# Side-chain replacements in a minibinder against a dCTP deaminase/dUTP pyrophosphatase

The starting design was a 69-residue helical minibinder set against the dCTP deaminase/dUTP pyrophosphatase of Halohasta litchfieldiae.

Target sequence: MFESGALVGQHISPIADTQLQPNGVDLTAAKIYKQIGTGRIGRDGKEIGDREEVEPVDGTFTLEPGAYIVQYGETVHIPEEHIGFIYPRSSLMRNSCMLHTAVWDAGYEGKGEGLLEVHHEIEIEQGARIAQIVFAEADHDGTYDGSYQGENVD

Starting binder: HREFASLDELLEWFRREFRETKARVGNTRVSDSDGEFVIRVAQKDYDAGEITQEQAQDNLLLHLKYLAR

Predicted starting complex, target first:
């Protein structure tokens, strides 16, 4: 069962009224990075390549075509018995962009990150809504025990 | 338009209101720990200078509004 936006919103902070949707909660673009170094995925570990923060100019990210990492502005806690999924807002897709993420496991807490594909130059204001997170009820064997627990929170 | 003398007063008020609203509307889909999560994030964001007390209050009121749906 997918949850209502009102329930999803109880596990996300901060939120604004415009972020509440019938079946999920919109997430905002807080920071954007471009990977500049080689990453490595090994059988026993992983290394994330170095990245450079894209600075907004007058509160706006102007992005040339390419791949970027977006850090969301909201802290999300995935409750027990749930997983999370992220989809781009349609306005992002209608402007030749796509947004991808992994499955969000039960017990994860943090300001998550997503892969932003830019296929035509776009302007994104810092804090603009770019994605929607939805929760599905799901059985799980244990809770999130990954490297990114508590990421990007201060 | 309620005014609080400090963030601590605001967050303690929210803790009480969250519990009372949950009970009043019979919401069994959230727990008291979900209210504590919201409080913890608001405190952390305030301490980091990312939100003002007024912004924290606005967000907490929205959480109560959504809790009552």
């Amino acid at each position: 069962m997918f949850e209502s936006g009102a329930l999803v919103g109880q596990h996300i902070s901060p939120i604004a009224d415009t972020q509440l949707q019938p079946n999920g909660v919109d997430l905002t673009a807080a920071k954007i990075y471009k990977q500049i170094g080689t990453g490595r995925i090994g059988r026993d570990g992983k290394e994330i390549g170095d990245r450079e923060e894209v600075e907004p100019v007058d509160g706006t990210f102007t992005l040339e075509p390419g791949a970027y990492i977006v850090q969301y502005g909201e802290t999300v806690h995935i409750p027990e018995e749930h997983i999370g999924f992220i989809y781009p807002r349609s306005s992002l897709m209608r402007n030749s962009c796509m947004l991808h993420t992994a499955v969000w496991d039960a017990g994860y807490e943090g300001k998550g990150e997503g892969l932003l594909e830019v296929h035509h130059e776009i302007e994104i204001e810092q804090g603009a809504r770019i994605a929607q997170i939805v929760f599905a009820e799901a059985d799980h064997d244990g809770t999130y025990d990954g490297s990114y627990q508590g990421e990007n929170v201060d | 338009h309620r005014e609080f003398a400090s963030l601590d007063e605001l967050l303690e008020w929210f803790r009480r209101e969250f519990r009372e609203t949950k009970a009043r509307v019979g919401n069994t889909r959230v727990s008291d720990s979900d209210g504590e999560f919201v409080i913890r994030v608001a405190q952390k964001d305030y301490d980091a200078g990312e939100i003002t007390q007024e912004q924290a209050q606005d967000n907490l009121l929205l959480h109560l509004k959504y809790l009552a749906r």

The binder's second helix laid Phe37 against target His11, Ile12, Thr75, His77 and Glu109, with binder Val41 nearby. Its third helix, carrying Asn59, Leu62, His63 and Tyr66, followed the target from Ala6 to Leu20. Binder Arg29, Arg40, Glu50 and Lys65 formed salt bridges.

All structures and binding changes here were computed by a model, not measured. Each design was made from, and compared with, the best one so far, called the parent sequence. Replacements always refer to the binder.

## p.Asp45Pro and p.Tyr66Ala

With p.Asp45Pro and p.Tyr66Ala, predicted affinity fell sharply. Tyr66 had rested on target Ala6, Ile15 and Leu20 and hydrogen-bonded to Asp17, whereas alanine hardly reached that surface. Proline, which lacks a backbone NH, may have distorted the second helix, and the salt bridge from binder Glu50 to target Lys111 disappeared. Either replacement could have been responsible.

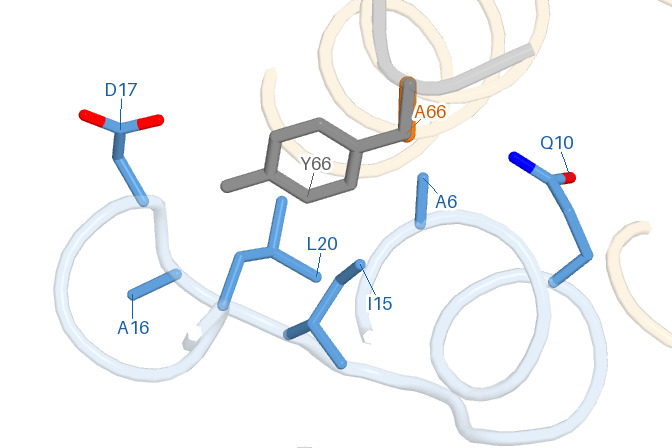
Binder p.Tyr66Ala, with the old side chain in gray, the new in orange, and target residues including Ala6, Ile15, Asp17 and Leu20 in blue. Dashes in these pictures mark polar contacts in a single prediction; the text counts only contacts that most of the models share.

## p.Arg29Glu and p.Val41Lys

The design carrying p.Arg29Glu and p.Val41Lys was much less likely to bind, by the model. Reversing the charge at loop position 29 preserved contact with target Leu7 but removed the salt bridges to Glu3 and Glu137, plausibly turning attraction into repulsion. Lys41 still lay against target Ser13 and Thr75, and its share of the loss could not be separated.

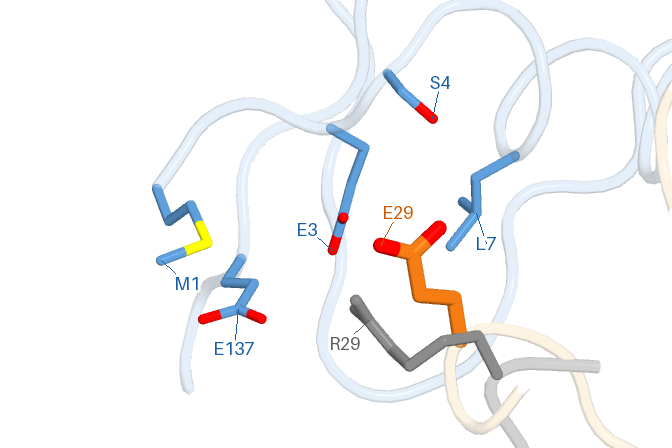
Binder p.Arg29Glu beside target Glu3, Leu7 and Glu137.

## p.Val41Asp

On its own, p.Val41Asp lowered predicted affinity. Valine had nestled against target Ser13 and Thr75, and aspartate formed hydrogen bonds to them. Those bonds may not have repaid the cost of stripping water from a carboxylate. Elsewhere, binder Lys44 lost contact with target Val153, as did binder Tyr66 with target Ala6.

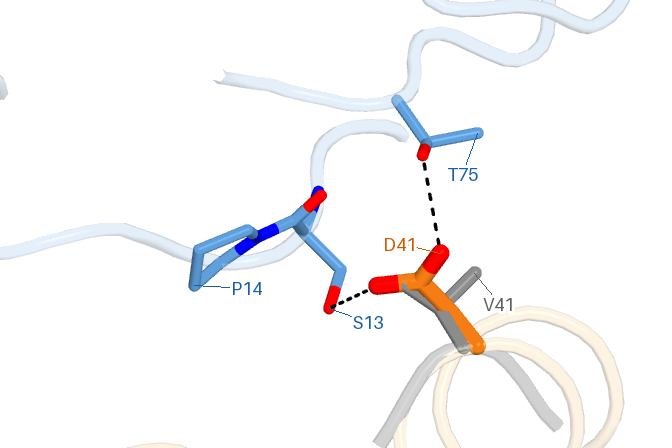
Binder p.Val41Asp with target Ser13, Pro14 and Thr75.

## p.Leu67His

Predicted affinity fell with p.Leu67His. Near the end of the third helix, leucine had leaned on target Gln10, which histidine only grazed. The more polar ring probably fitted this spot less well, and a new contact between binder Leu62 and target Leu20 did not compensate.

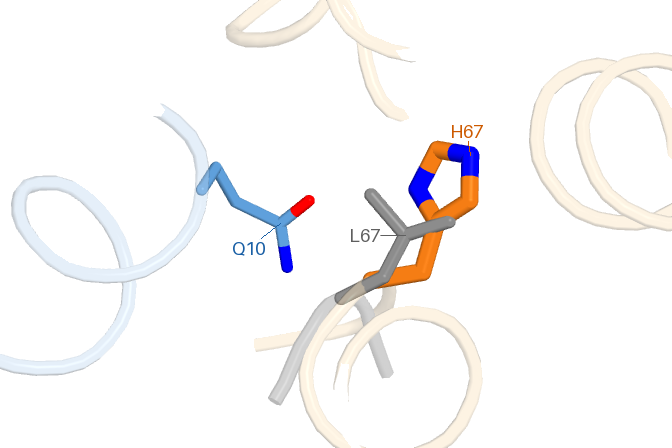
Binder p.Leu67His next to target Gln10.

## p.Val30Tyr and p.Val38Ser

Together, p.Val30Tyr and p.Val38Ser produced a large drop in predicted affinity. In the loop, Tyr30 kept valine's contact with target Gln10 and added Leu7. In the second helix, Ser38 remained at the fringe of the interface. Binder Tyr66 lost target Ala6, but these small shifts did not readily explain so large an effect.

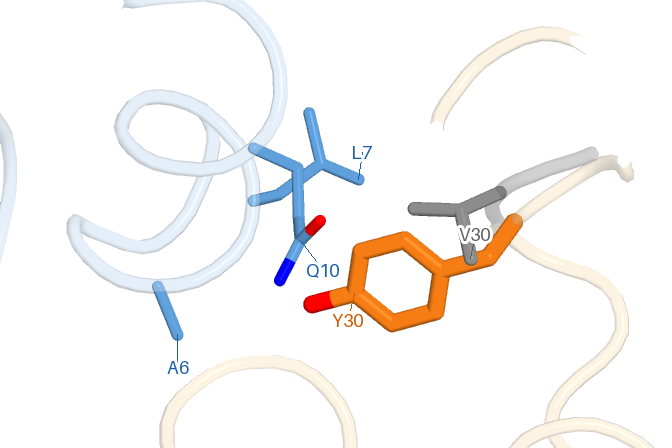
Binder p.Val30Tyr near target Ala6, Leu7 and Gln10.

## p.Val38Tyr and p.Glu50Val

The model rated the combination of p.Val38Tyr and p.Glu50Val far less likely to bind. Tyr38 reached further than valine, hydrogen-bonding to the backbone of target Gln10, while binder His63 lost its backbone hydrogen bond with that residue. Loop residue Val50 could not pair with target Lys111, although binder Asp45 took up that role. Binder Arg29 also parted from target Glu137. Crowding by the ring, loss of the charge, or both may have mattered.

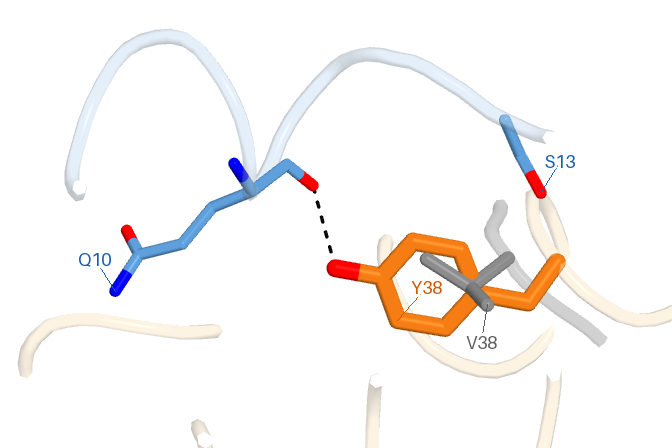
Binder p.Val38Tyr alongside target Gln10 and Ser13.

## p.Tyr66Leu

Predicted affinity rose with p.Tyr66Leu, and this design succeeded the starting binder as the parent sequence. Leucine gave up tyrosine's hydrogen bond to target Asp17 and its contact with Ile15, but kept Ala6 and Leu20 and settled against Gly9 and Gln10. Binder Leu62 gained target Leu20 and binder His63 gained a hydrogen bond to target Gln10, though binder Lys65 lost its salt bridge to target Asp17.

A compact hydrophobic side chain seemed to suit this largely nonpolar patch better than a long aromatic one. The earlier alanine may have been too small to cover it.

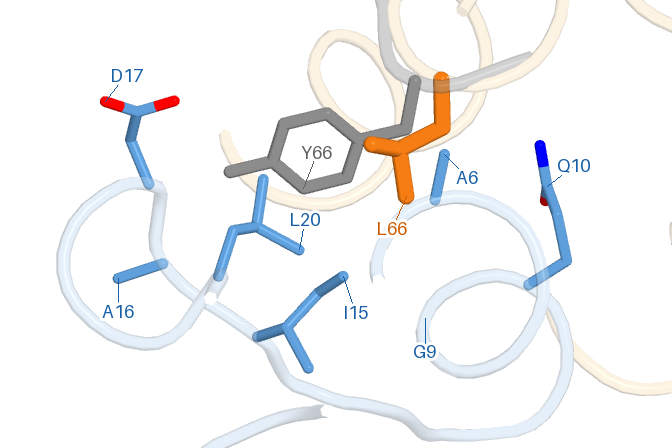
Binder p.Tyr66Leu among target Ala6, Gly9, Gln10, Asp17 and Leu20.

## p.Phe37Met and p.Leu67Met

Introducing p.Phe37Met and p.Leu67Met cut predicted affinity steeply. Met37 held on to target His11 and Ile12 and added Ser13, but no longer reached Thr75, His77 or Glu109. Position 67 only brushed target Gln10 before and after. The contacts pointed to the loss of the broad, rigid ring, although the methionine at 37 was never tested alone.

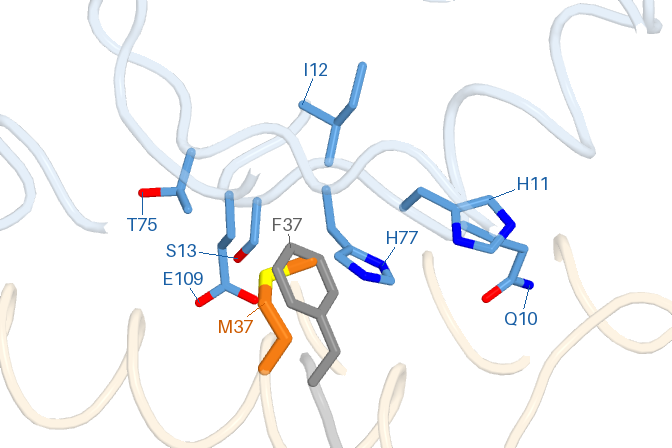
Binder p.Phe37Met facing target His11, Ile12, Thr75, His77 and Glu109.

## p.Phe37Trp

The replacement p.Phe37Trp left predicted affinity about level and was not kept. Tryptophan preserved phenylalanine's contacts, touched target Ser13 and hydrogen-bonded to Glu109. The site evidently had room for a larger aromatic, but the extra interactions brought no clear benefit.

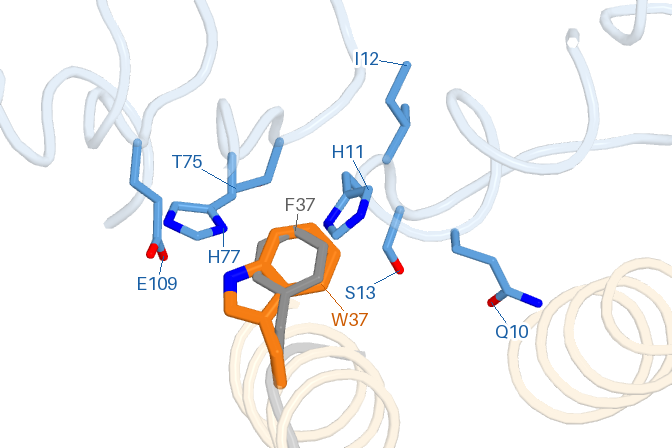
Binder p.Phe37Trp with target His11, Ser13, His77 and Glu109.

## p.Asn59Asp and p.His63Lys

With p.Asn59Asp and p.His63Lys in the third helix, the design was more likely to bind, by the model. Both joined Leu66 in the parent sequence. Asp59 behaved as asparagine had, resting on target Pro14 and hydrogen-bonding to Ser13 and the Ile15 backbone. Lys63 retained histidine's bond to the target Ile12 backbone, let go of Ile15, and added bonds to the Gly9 backbone and Ser13. The salt bridge from binder Lys65 to target Asp17 returned.

Lysine's flexible chain can deliver a positive charge to the carbonyls exposed where a helix ends, a plausible advantage here. However, the replacements arrived together, so neither could take sole credit.

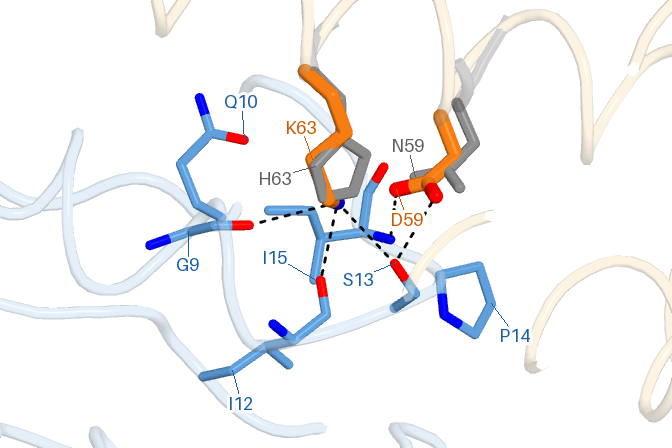
Binder p.Asn59Asp and p.His63Lys along target Gly9, Ile12, Ser13, Pro14 and Ile15.

## p.Phe37Tyr

A large fall in predicted affinity followed p.Phe37Tyr. Tyrosine stayed against target His77 but lost His11, Ile12, Thr75 and Glu109. Since the bulkier tryptophan had been tolerated, size alone was an unlikely cause. More probably, a hydroxyl at the ring's tip could not be accommodated where phenylalanine had sat.

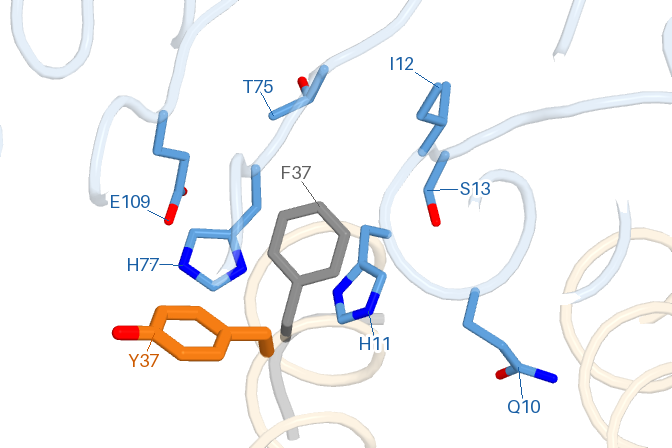
Binder p.Phe37Tyr and target His11, Ile12, Thr75, His77 and Glu109.

## p.Val41Thr

Predicted affinity hardly moved with p.Val41Thr, so valine stayed. Threonine met the same target residues, Ser13 and Thr75, while binder Phe37 picked up target Val76. Threonine shares valine's branched shape and is uncharged, which suggested that aspartate's earlier penalty came from charge or shape more than from polarity itself.

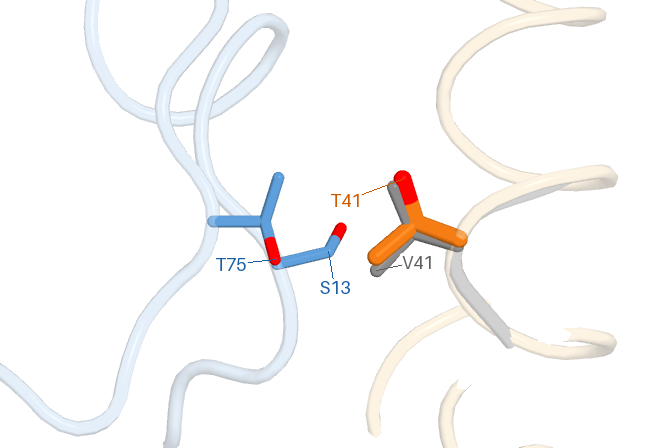
Binder p.Val41Thr beside target Ser13 and Thr75.

## p.Phe37Trp and p.Lys44Arg

Pairing p.Phe37Trp with p.Lys44Arg made no appreciable difference to predicted affinity, and neither was retained. Trp37 again hydrogen-bonded to target Glu109. Further along the second helix, lysine had only skimmed target Val153, whereas arginine lay against it, bonded to Thr75 and paired with Glu109. The salt bridge from binder Asp45 to target Lys111 was lost, possibly offsetting these additions.

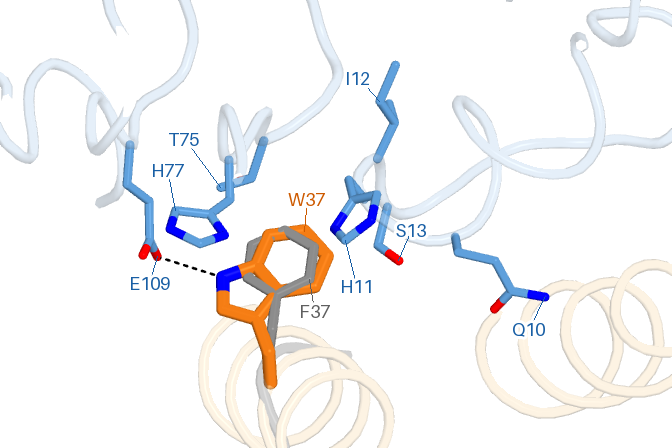
Binder p.Phe37Trp near target His11, Thr75, His77 and Glu109.

## p.Asp45Glu

The p.Asp45Glu design was about as likely to bind as the parent sequence, by the model, and was set aside. The longer acid maintained the salt bridge to target Lys111, while binder Glu50 lost its own. The acids may have been competing for the same partner.

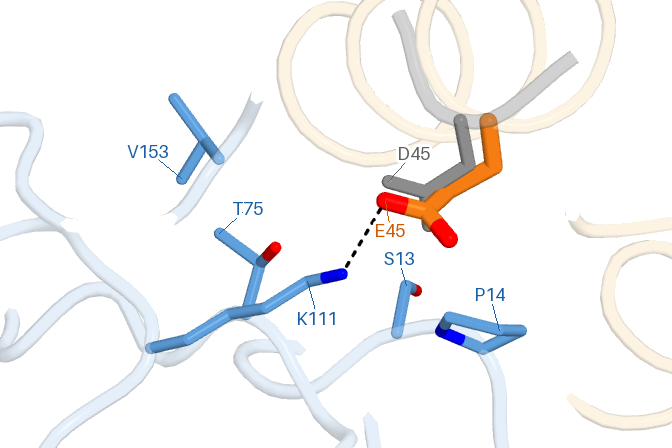
Binder p.Asp45Glu with target Pro14, Thr75 and Lys111.

## p.Lys44Arg

Tested alone, p.Lys44Arg left predicted affinity essentially unchanged, and lysine remained. Arginine made fuller contact with target Val153, but the bonds to Thr75 and Glu109 seen alongside binder Trp37 did not appear. Contact with the target's tail seemed to count for little.

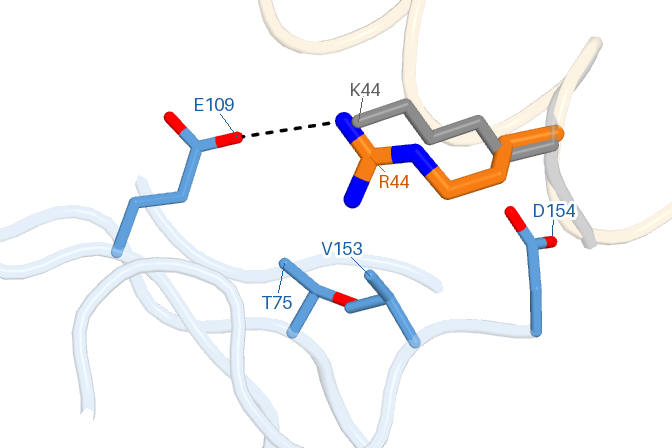
Binder p.Lys44Arg near target Thr75, Glu109, Val153 and Asp154.

## p.Phe18His

Predicted affinity held steady with p.Phe18His, which was not carried forward. From the first helix, either ring made only glancing contact with target Gln10, consistent with a minor role at the interface.

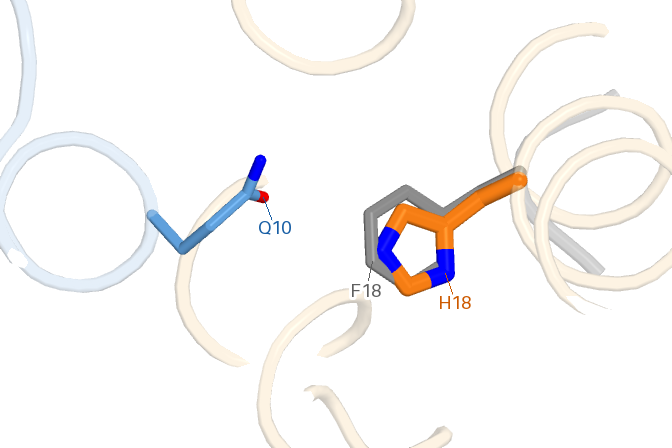
Binder p.Phe18His and target Gln10.

## p.His1Arg and p.Phe37Trp

Combining p.His1Arg and p.Phe37Trp gave much the same predicted affinity, leaving the parent sequence in place. Neither histidine nor arginine at the binder's N-terminus engaged the target consistently. Trp37 once more added contact with target Ser13 and a hydrogen bond to Glu109, without evident gain.

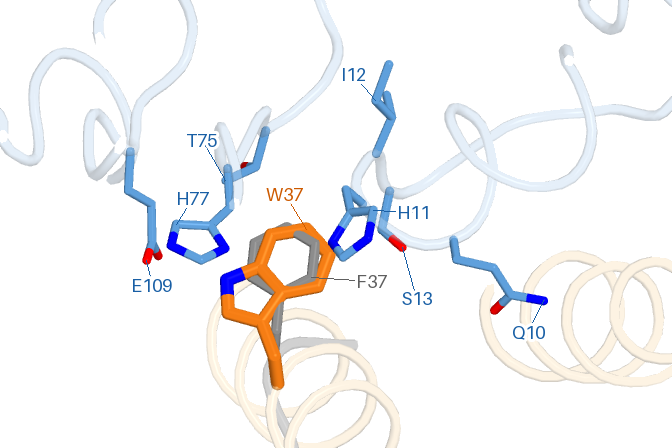
Binder p.Phe37Trp among target Ile12, Ser13, Thr75 and Glu109.

## p.Arg69Val

The model found p.Arg69Val roughly neutral for binding, and it was not adopted. At the binder's C-terminus, arginine had hovered at the edge of target Ala6 and Leu20, while valine sat against Ala6. Binder Leu62 meanwhile lost target Ala16 and Asp17, so the changes may have cancelled.

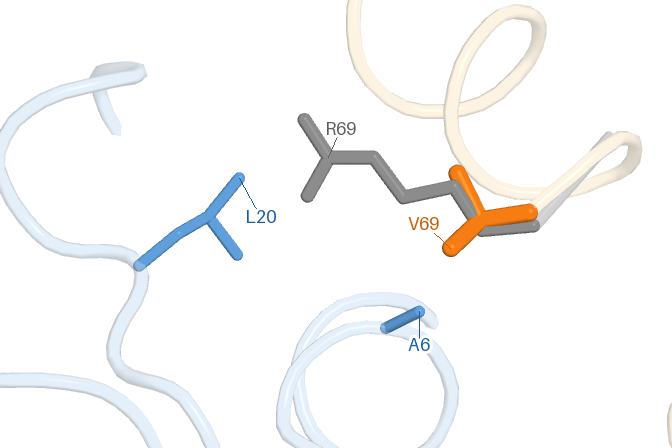
Binder p.Arg69Val next to target Ala6 and Leu20.

## The final design: p.Asn59Asp, p.His63Lys and p.Tyr66Leu

The best design carried p.Asn59Asp, p.His63Lys and p.Tyr66Leu, all in the third helix. Its predicted affinity was far above that of the start, and its interface was modelled with confidence.

Final binder: HREFASLDELLEWFRREFRETKARVGNTRVSDSDGEFVIRVAQKDYDAGEITQEQAQDDLLLKLKLLAR

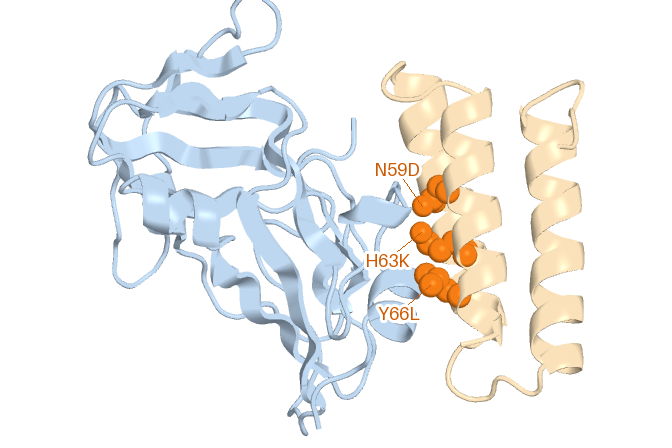
The whole final complex, with the target in pale blue, the binder in pale orange, and the side chains that differ from the start as orange spheres.

## What the predictions favored against this target

On the binder's second helix, the predictions favored phenylalanine or tryptophan at 37, spanning target His11, Ile12, Thr75, His77 and Glu109. Binder position 41 suited a small, branched, uncharged residue, valine or threonine. On the third helix, they favored leucine at 66 against target Ala6, Gly9 and Leu20, and binder Asp59 with Lys63 as a pair hydrogen-bonding along the target from Gly9 to Ile15.

Around this core, the best design kept complementary charges: binder Arg29, Arg40 and Lys65 faced target Glu3, Glu109 and Asp17, respectively, and binder Asp45 and Glu50 faced target Lys111. The replacements tried at binder positions 1, 18, 44 and 69 mattered little.

The clearest things to avoid in the binder, by the model, were tyrosine at 37, aspartate at 41 and histidine at 67. Glutamate at 29, methionine at 37, serine or tyrosine at 38, proline at 45, valine at 50 and alanine at 66 were also suspect, though seen only in paired replacements. Added hydrogen bonds alone did not reliably raise predicted affinity, and a side chain's shape and charge appeared to matter at least as much.